Engineer: Which surface does this antibody Fv cover on its target, an archaeal ArsR family transcriptional regulator?

Target: MSLSIVEVLEKNGPMTDIDLLKELKSNLGEVSFRELNRELMKLELAGILRVSRLTKGKRHVELIGIR

Starting design: VH: QVQLVQSGAEVKKPGSSVKVSCKASGGSLLRKIIGWVRQAPGQGLEWVGSVLALVDMINYARKFQGRVTITADKSSNIAYMELTSLRFEDTAVYYCARLILYVYRRGGRTSHGEMDVWGQGTTVTVSS VL: QSALTQPPSASGSPGQSVTISCTGTYNDNFGNKGVSWYQQHAGKVPKLMIFEDSKRPSGVPDRFSGSKSGNTASLTVSGLQAEDEADYYCSSPGYSFMGEVFGGGTKLTVL

Backbone model:
Amino acid sequence: MSLSIVEVLEKNGPMTDIDLLKELKSNLGEVSFRELNRELMKLELAGILRVSRLTKGKRHVELIGIR
Amino acid sequence: QVQLVQSGAEVKKPGSSVKVSCKASGGSLLRKIIGWVRQAPGQGLEWVGSVLALVDMINYARKFQGRVTITADKSSNIAYMELTSLRFEDTAVYYCARLILYVYRRGGRTSHGEMDVWGQGTTVTVSS
Amino acid sequence: QSALTQPPSASGSPGQSVTISCTGTYNDNFGNKGVSWYQQHAGKVPKLMIFEDSKRPSGVPDRFSGSKSGNTASLTVSGLQAEDEADYYCSSPGYSFMGEVFGGGTKLTVL
Repeated sequence: MSLSIVEVLEKNGPMTDIDLLKELKSNLGEVSFRELNRELMKLELAGILRVSRLTKGKRHVELIGIR
Repeated sequence: QVQLVQSGAEVKKPGSSVKVSCKASGGSLLRKIIGWVRQAPGQGLEWVGSVLALVDMINYARKFQGRVTITADKSSNIAYMELTSLRFEDTAVYYCARLILYVYRRGGRTSHGEMDVWGQGTTVTVSS
Repeated sequence: QSALTQPPSASGSPGQSVTISCTGTYNDNFGNKGVSWYQQHAGKVPKLMIFEDSKRPSGVPDRFSGSKSGNTASLTVSGLQAEDEADYYCSSPGYSFMGEVFGGGTKLTVL
């Protein structure tokens, strides 16, 4: 799943976690929000992406790269 | 400077397995992508797969899916490529190489994996 | 079967220019992604000559130039020298984050 998250973000640019989940479901089939959050946390702790909070409980996800 | 040093040449029988190592010196593999590329005699370059040790992220070429296993050992700074069920057509030189990525910022520049540092290659010969 | 198509051979005389093409099977094979070019002398490891379509690593002579337009990338070698005789490969990540696709290679002969 981590590879698919990065590939979706490379293709589409920054996006909300909700829209990211929709894209992952269309590419991989069933993906839960819990699974997505676990992978996002892993990738954020590794410094590969940033998750920031938007209003109304939405979250913004963007790649910050590997250097 | 980072250097990639690979394990020595191997002669294998059909149906067996081979595991090639790629050790980095002069820098850590942790935040680098290591790609594996092979070249059969008289043939072109062919991507096999890649690994990012930091998060154990791995991508395999579809052709090798199910026969190849790529790993990285963070503590020893060594990446590995194992190819199973060897066939005569797997005879090739196998290279490891470092892929470079950009930070994806303002204006949407896409990161990509140019291979700037290459190992010396490991010759694998499949012969009966 | 490569998604990137190169001519199998190219040739030129010393001092001339030669252009090697690299064409994607789909219009978006390159997308926003950069194209790289590698030089390989017989029995040697590949060497990066061009990255991000047109950039040269330190130590690569400026007679090597790259460009990309639409679905075709080009490597031009000007002021051709005997040592430029080698195989040349284009590559792109394709749609994959950590993947690479190589062209079939072009054997450049210096006459």

Analyst: It covers parts of the target's helices and its C-terminal tail. Every structure and binding verdict here comes from prediction, not measurement. Numbering is sequential along each chain.

Engineer: What does the first trial, light-chain Y95E/S96G, do?

Analyst: Predicted binding is about level, so the parent sequence, our running best, stays. Position 95 loses a faint contact with target Glu7, while position 96 still only grazes target Glu7 and Glu10.

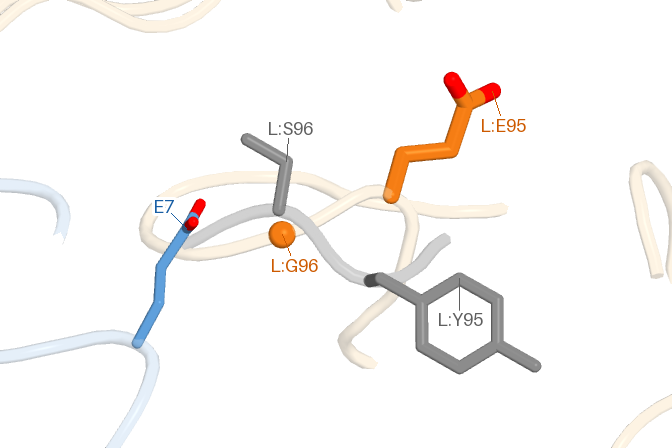
Light-chain Y95E/S96G near target Glu7, with old side chains gray, new ones orange and target residues blue. Throughout, dashed lines are the polar contacts of just the one model drawn; only those that persist from model to model count as bonds in the text.

Engineer: And heavy-chain Y104T?

Analyst: It is a better predicted binder and becomes the parent sequence. The tyrosine only brushes target Leu63 and Ile64, and threonine makes no lasting contact. Elsewhere, heavy-chain Lys32, Ile33 and Leu52 gain contacts with target Arg67, Ile66 and Ile48, respectively. Removing the bulky ring may let the loops settle.

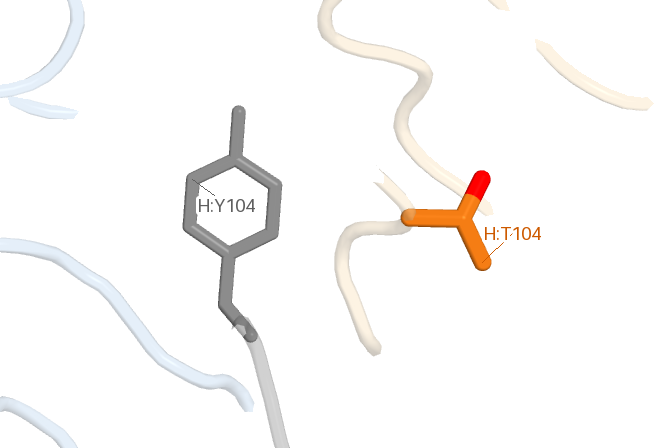
Heavy-chain Y104T, with the old binder laid onto the new pose.

Engineer: What about heavy-chain K32Q/L99T?

Analyst: It comes out far behind in the prediction. In the parent sequence, heavy-chain Lys32 hydrogen-bonds to the backbone of target Arg67, and heavy-chain Leu99 skims target Ile66. The variant cannot be placed reliably, so loss of that bond is only a possible cause.

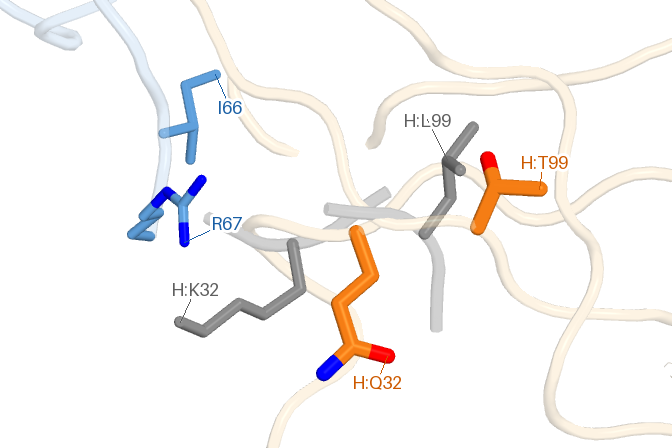
Heavy-chain K32Q/L99T beside target Ile66 and Arg67.

Engineer: How does heavy-chain Y102L with light-chain F97M fare?

Analyst: It is predicted to bind much worse, with no dependable arrangement on the target. The original tyrosine rests against target Arg67, and the phenylalanine against target Leu3, Val6, Glu7, Glu10, Leu63 and Ile66. Either or both sites may need a flat ring.

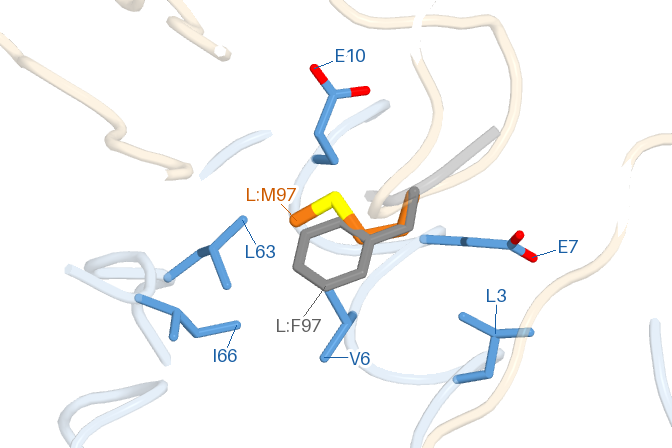
Light-chain F97M among target Leu3, Val6, Glu7, Glu10, Leu63 and Ile66.

Engineer: And heavy-chain L101Y/S111D?

Analyst: The modelled interface deteriorates. The tyrosine keeps leucine's backbone bond to target Ile66 and adds a hydrogen bond to target Glu10, but aspartate replaces a neutral serine beside that same glutamate. Charge repulsion may contribute, as may light-chain Phe97 losing its packing against target Glu7 and Ile66.

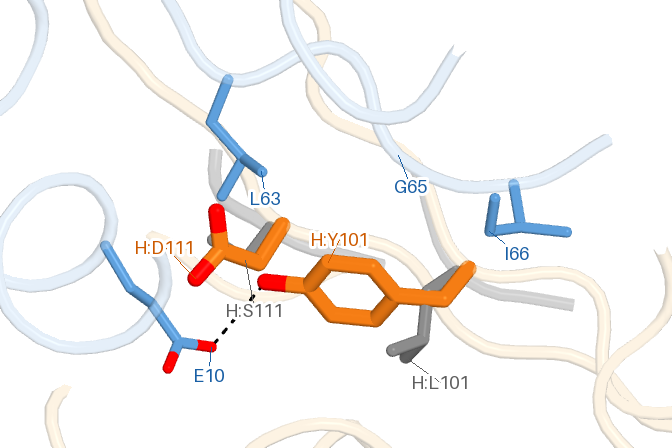
Heavy-chain L101Y/S111D with target Glu10, Leu63, Gly65 and Ile66.

Engineer: What happens with heavy-chain R31Y?

Analyst: It is a poorer predicted binder. Arginine lightly touches target Ala46, Ile66 and Arg67, and tyrosine only Ile66. Such faint contacts do not really explain the result.

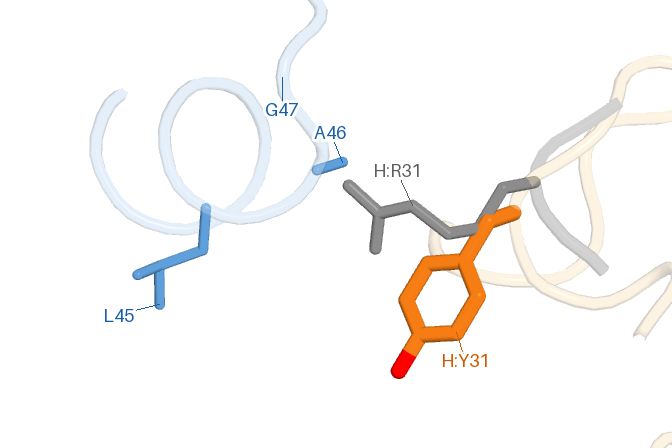
Heavy-chain R31Y near target Leu45, Ala46 and Gly47.

Engineer: And heavy-chain R105Q?

Analyst: The prediction hardly moves, and the replacement is not kept. A salt bridge to target Glu62 disappears with no steady contact in its place, suggesting that this charge pair adds little.

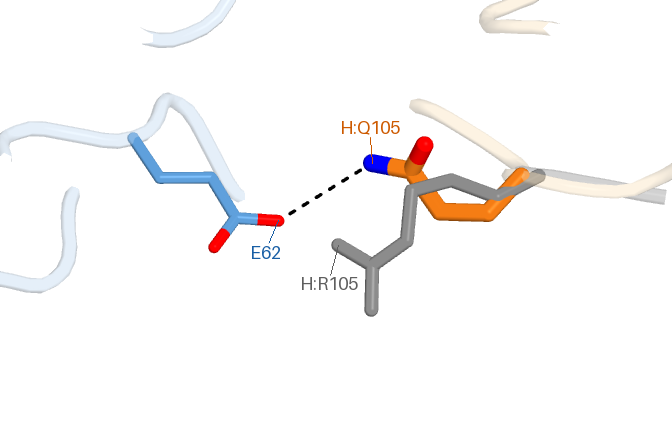
Heavy-chain R105Q beside target Glu62.

Engineer: What about heavy-chain R109Q with light-chain F97N?

Analyst: This is a far poorer predicted binder, and its placement is uncertain. The original arginine bonds to the backbone of target Glu10 and lies against target Gly13. Polar asparagine probably suits phenylalanine's largely hydrophobic patch badly, but the trial cannot separate the replacements.

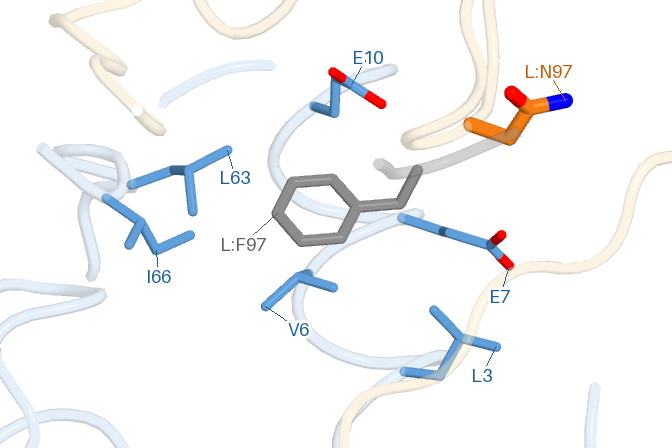
Light-chain F97N laid onto the earlier pose, with target Leu3, Val6, Glu7, Glu10, Leu63 and Ile66.

Engineer: And heavy-chain N59Y with light-chain F97Y?

Analyst: The pair falls far behind in the prediction, leaving no trustworthy structure. Heavy-chain Asn59 normally touches target Leu3 and hydrogen-bonds to target Glu7, both also covered by light-chain Phe97. Larger side chains may crowd this shared spot.

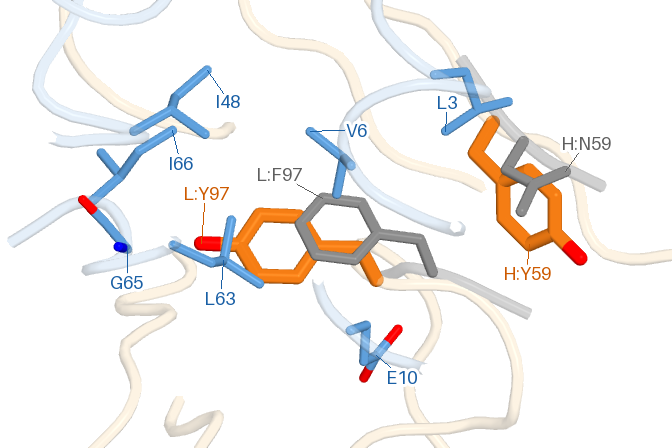
Heavy-chain N59Y and light-chain F97Y amid target residues including Leu3, Val6, Glu10 and Ile66.

Engineer: How does heavy-chain L101I/R109H fare?

Analyst: The modelled interface improves, and both replacements join the parent sequence. Isoleucine retains the backbone bond to target Ile66, and histidine retains arginine's contacts with target Glu10 and Gly13. Heavy-chain Ser111 now packs against target Glu10, hinting at a closer fit, though the contacts explain little.

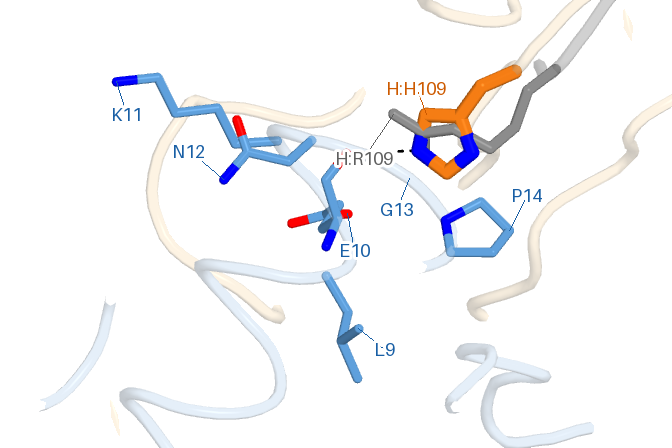
Heavy-chain R109H along target Leu9 through Pro14.

Engineer: And heavy-chain V103M/R105Y?

Analyst: It comes out ahead in the prediction and is carried forward. Methionine keeps valine's packing against target Leu63 and backbone bond to target Ile64, and its longer side chain reaches target Glu10. Where arginine only skims target Pro14 and Glu62, tyrosine lies against them and bonds to the backbone of target Leu63. Heavy-chain His109 also trades its bond to target Glu10 for contacts with target Lys11 and Asn12. Broader packing plausibly explains the gain.

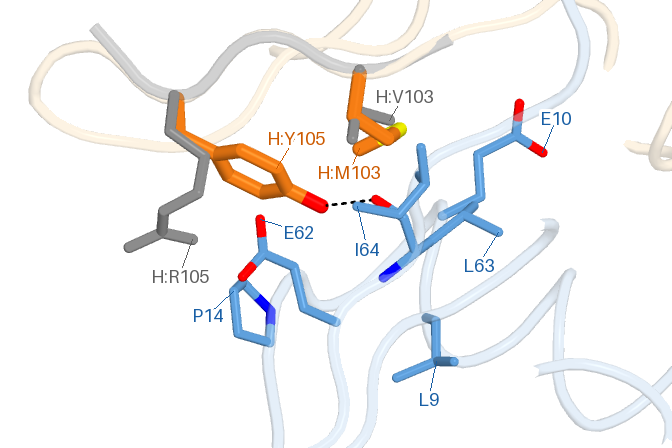
Heavy-chain V103M/R105Y with target Leu9, Glu10, Pro14 and Glu62 through Ile64.

Engineer: What does heavy-chain I58V/Y102E do?

Analyst: It is predicted to bind far worse. Position 58 grazes target Leu3 either way, but glutamate loses tyrosine's packing against target Arg67, and the binder shifts. The ring's loss is the likelier cause, and an opposite charge yields no steady salt bridge.

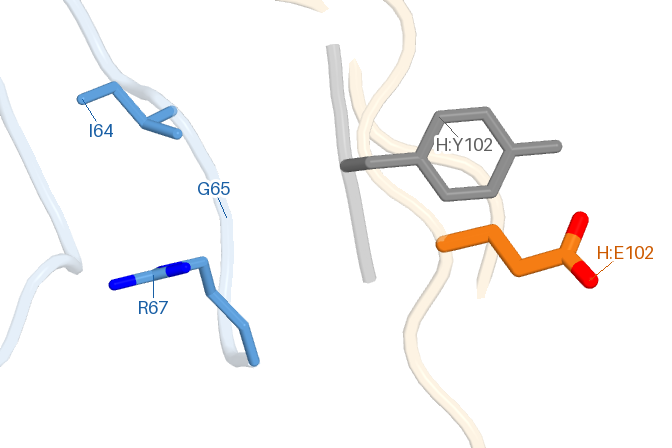
Heavy-chain Y102E near target Ile64, Gly65 and Arg67.

Engineer: And heavy-chain M103V/H109R?

Analyst: The modelled interface deteriorates sharply. Valine no longer reaches target Glu10. Arginine bonds to the backbone there, but gives up histidine's bonds to the backbone of target Lys11 and Gly13 and its packing against target Lys11 and Asn12.

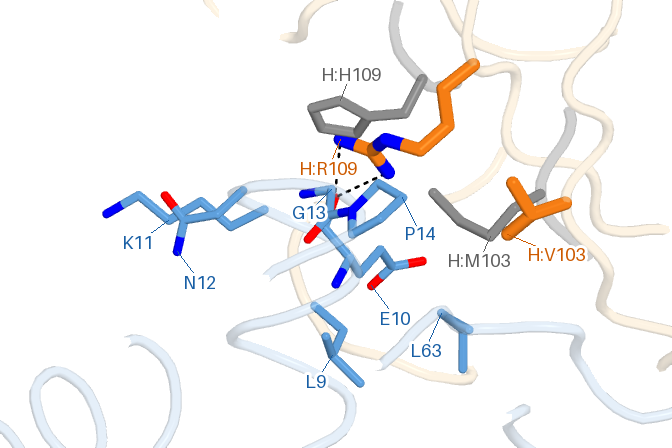
Heavy-chain M103V/H109R with target Leu9 through Pro14 and Leu63.

Engineer: What about heavy-chain H109R alone?

Analyst: It is predicted to bind worse. Arginine loses the bond to target Gly13 and packing against target Lys11, so compact histidine seems to fit this turn better. The drop is smaller than in the previous trial, suggesting heavy-chain Met103 also helps, although here it too loses its packing against target Glu10.

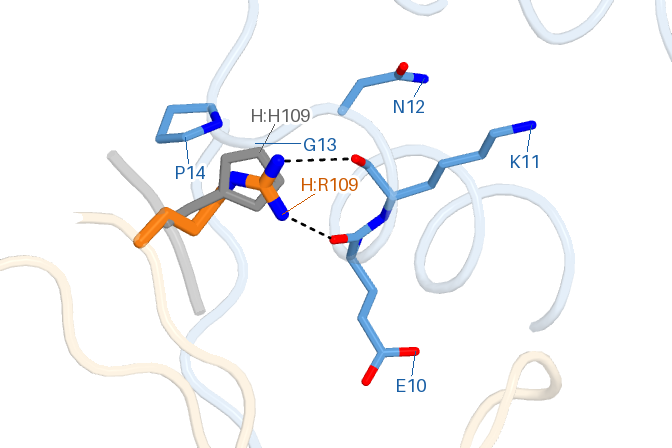
Heavy-chain H109R along target Glu10 through Pro14.

Engineer: And heavy-chain M57F?

Analyst: The prediction is roughly a tie, so the parent sequence stands. Phenylalanine keeps methionine's contacts with target Ser2, Leu3 and Val6 and adds Leu43. Heavy-chain Leu52 and Asn59 lose contacts, perhaps cancelling the gain.

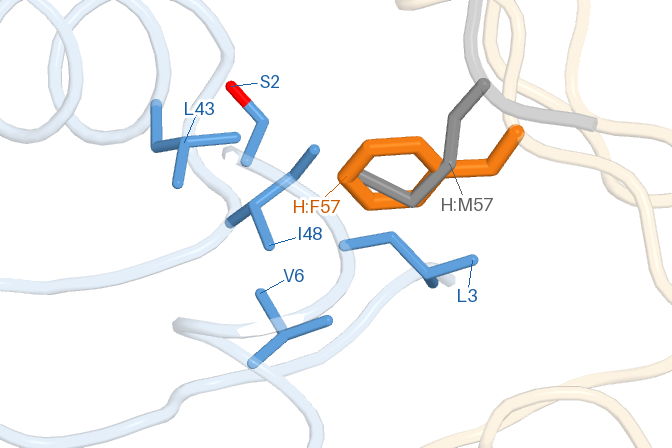
Heavy-chain M57F among target Ser2, Leu3, Val6, Leu43 and Ile48.

Engineer: How does light-chain S96W fare?

Analyst: It is predicted to bind about as well and is not kept. Tryptophan lies against target Glu7, which serine only brushes. With glycine also tolerated earlier, size seems unimportant here.

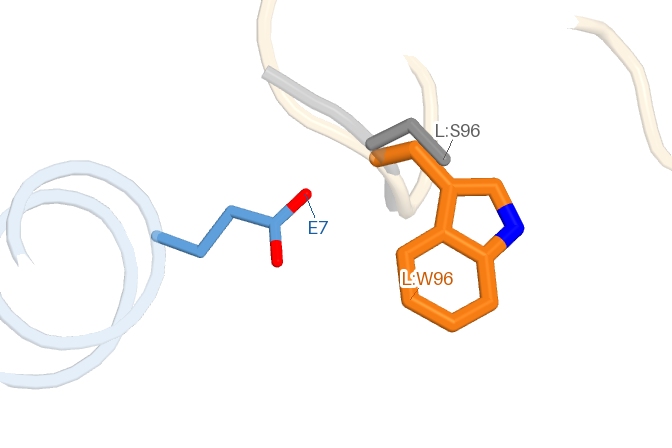
Light-chain S96W beside target Glu7.

Engineer: And heavy-chain I33T with light-chain F97Y?

Analyst: The pair comes out behind in the prediction. Threonine largely gives up isoleucine's hydrophobic contact with target Ile66. Tyrosine keeps phenylalanine's contacts and adds target Glu10, while heavy-chain Asn59 loses its hold on target Leu3 and Glu7. Either replacement could be responsible.

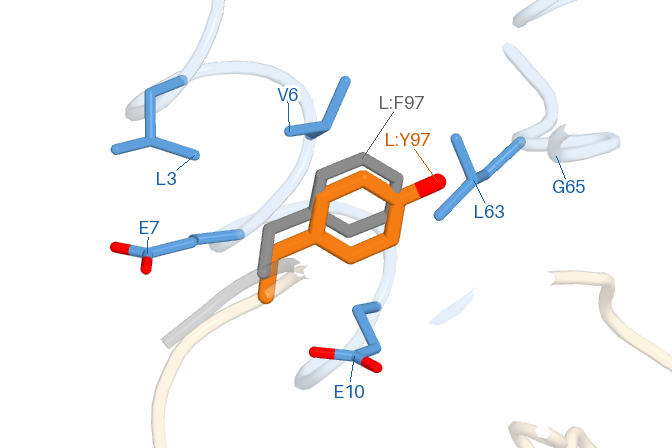
Light-chain F97Y among target Leu3, Val6, Glu7, Glu10, Leu63 and Gly65.

Engineer: Which design is best overall?

Analyst: Heavy-chain L101I/V103M/Y104T/R105Y/R109H, with the light chain unchanged, is a far better predicted binder than the start, and its interface is modelled with confidence.

Final design: VH: QVQLVQSGAEVKKPGSSVKVSCKASGGSLLRKIIGWVRQAPGQGLEWVGSVLALVDMINYARKFQGRVTITADKSSNIAYMELTSLRFEDTAVYYCARLIIYMTYRGGHTSHGEMDVWGQGTTVTVSS VL: QSALTQPPSASGSPGQSVTISCTGTYNDNFGNKGVSWYQQHAGKVPKLMIFEDSKRPSGVPDRFSGSKSGNTASLTVSGLQAEDEADYYCSSPGYSFMGEVFGGGTKLTVL

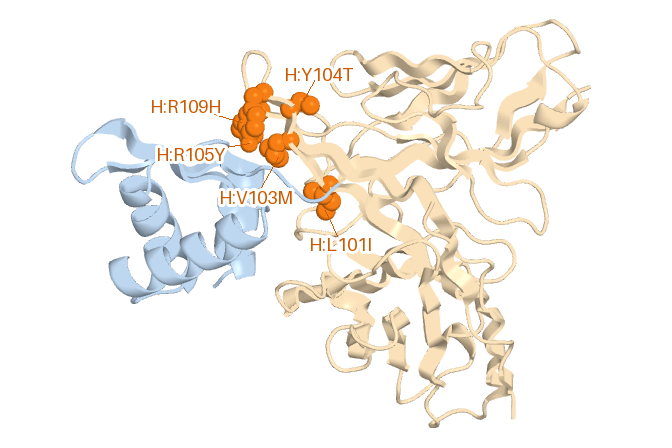
The final complex, with the target pale blue, the binder pale orange and side chains that differ from the start as orange spheres.

Engineer: What does this target want from a binder?

Analyst: The predictions favor a heavy-chain loop whose backbone at 101 and 103 pairs with target Ile66 and Ile64. Along that loop they favor a ring at 102 against target Arg67, methionine at 103 over target Glu10 and Leu63, threonine rather than tyrosine at 104, and histidine at 109 against the target's Lys11 to Gly13 turn. Heavy-chain Ile101 and Tyr105 belong to the best design, though neither is tested alone.

Hydrophobic contacts carry much of the rest: light-chain Phe97 and heavy-chain Met57 cover target Leu3 and Val6, while heavy-chain Ile33 and Leu52 cover target Ile66. The predictions favor keeping heavy-chain Arg31 and, on evidence from paired replacements only, heavy-chain Lys32 and Asn59. With that same caveat, they favor avoiding acidic side chains at heavy-chain 102 and 111, and leaving light-chain Phe97 in place.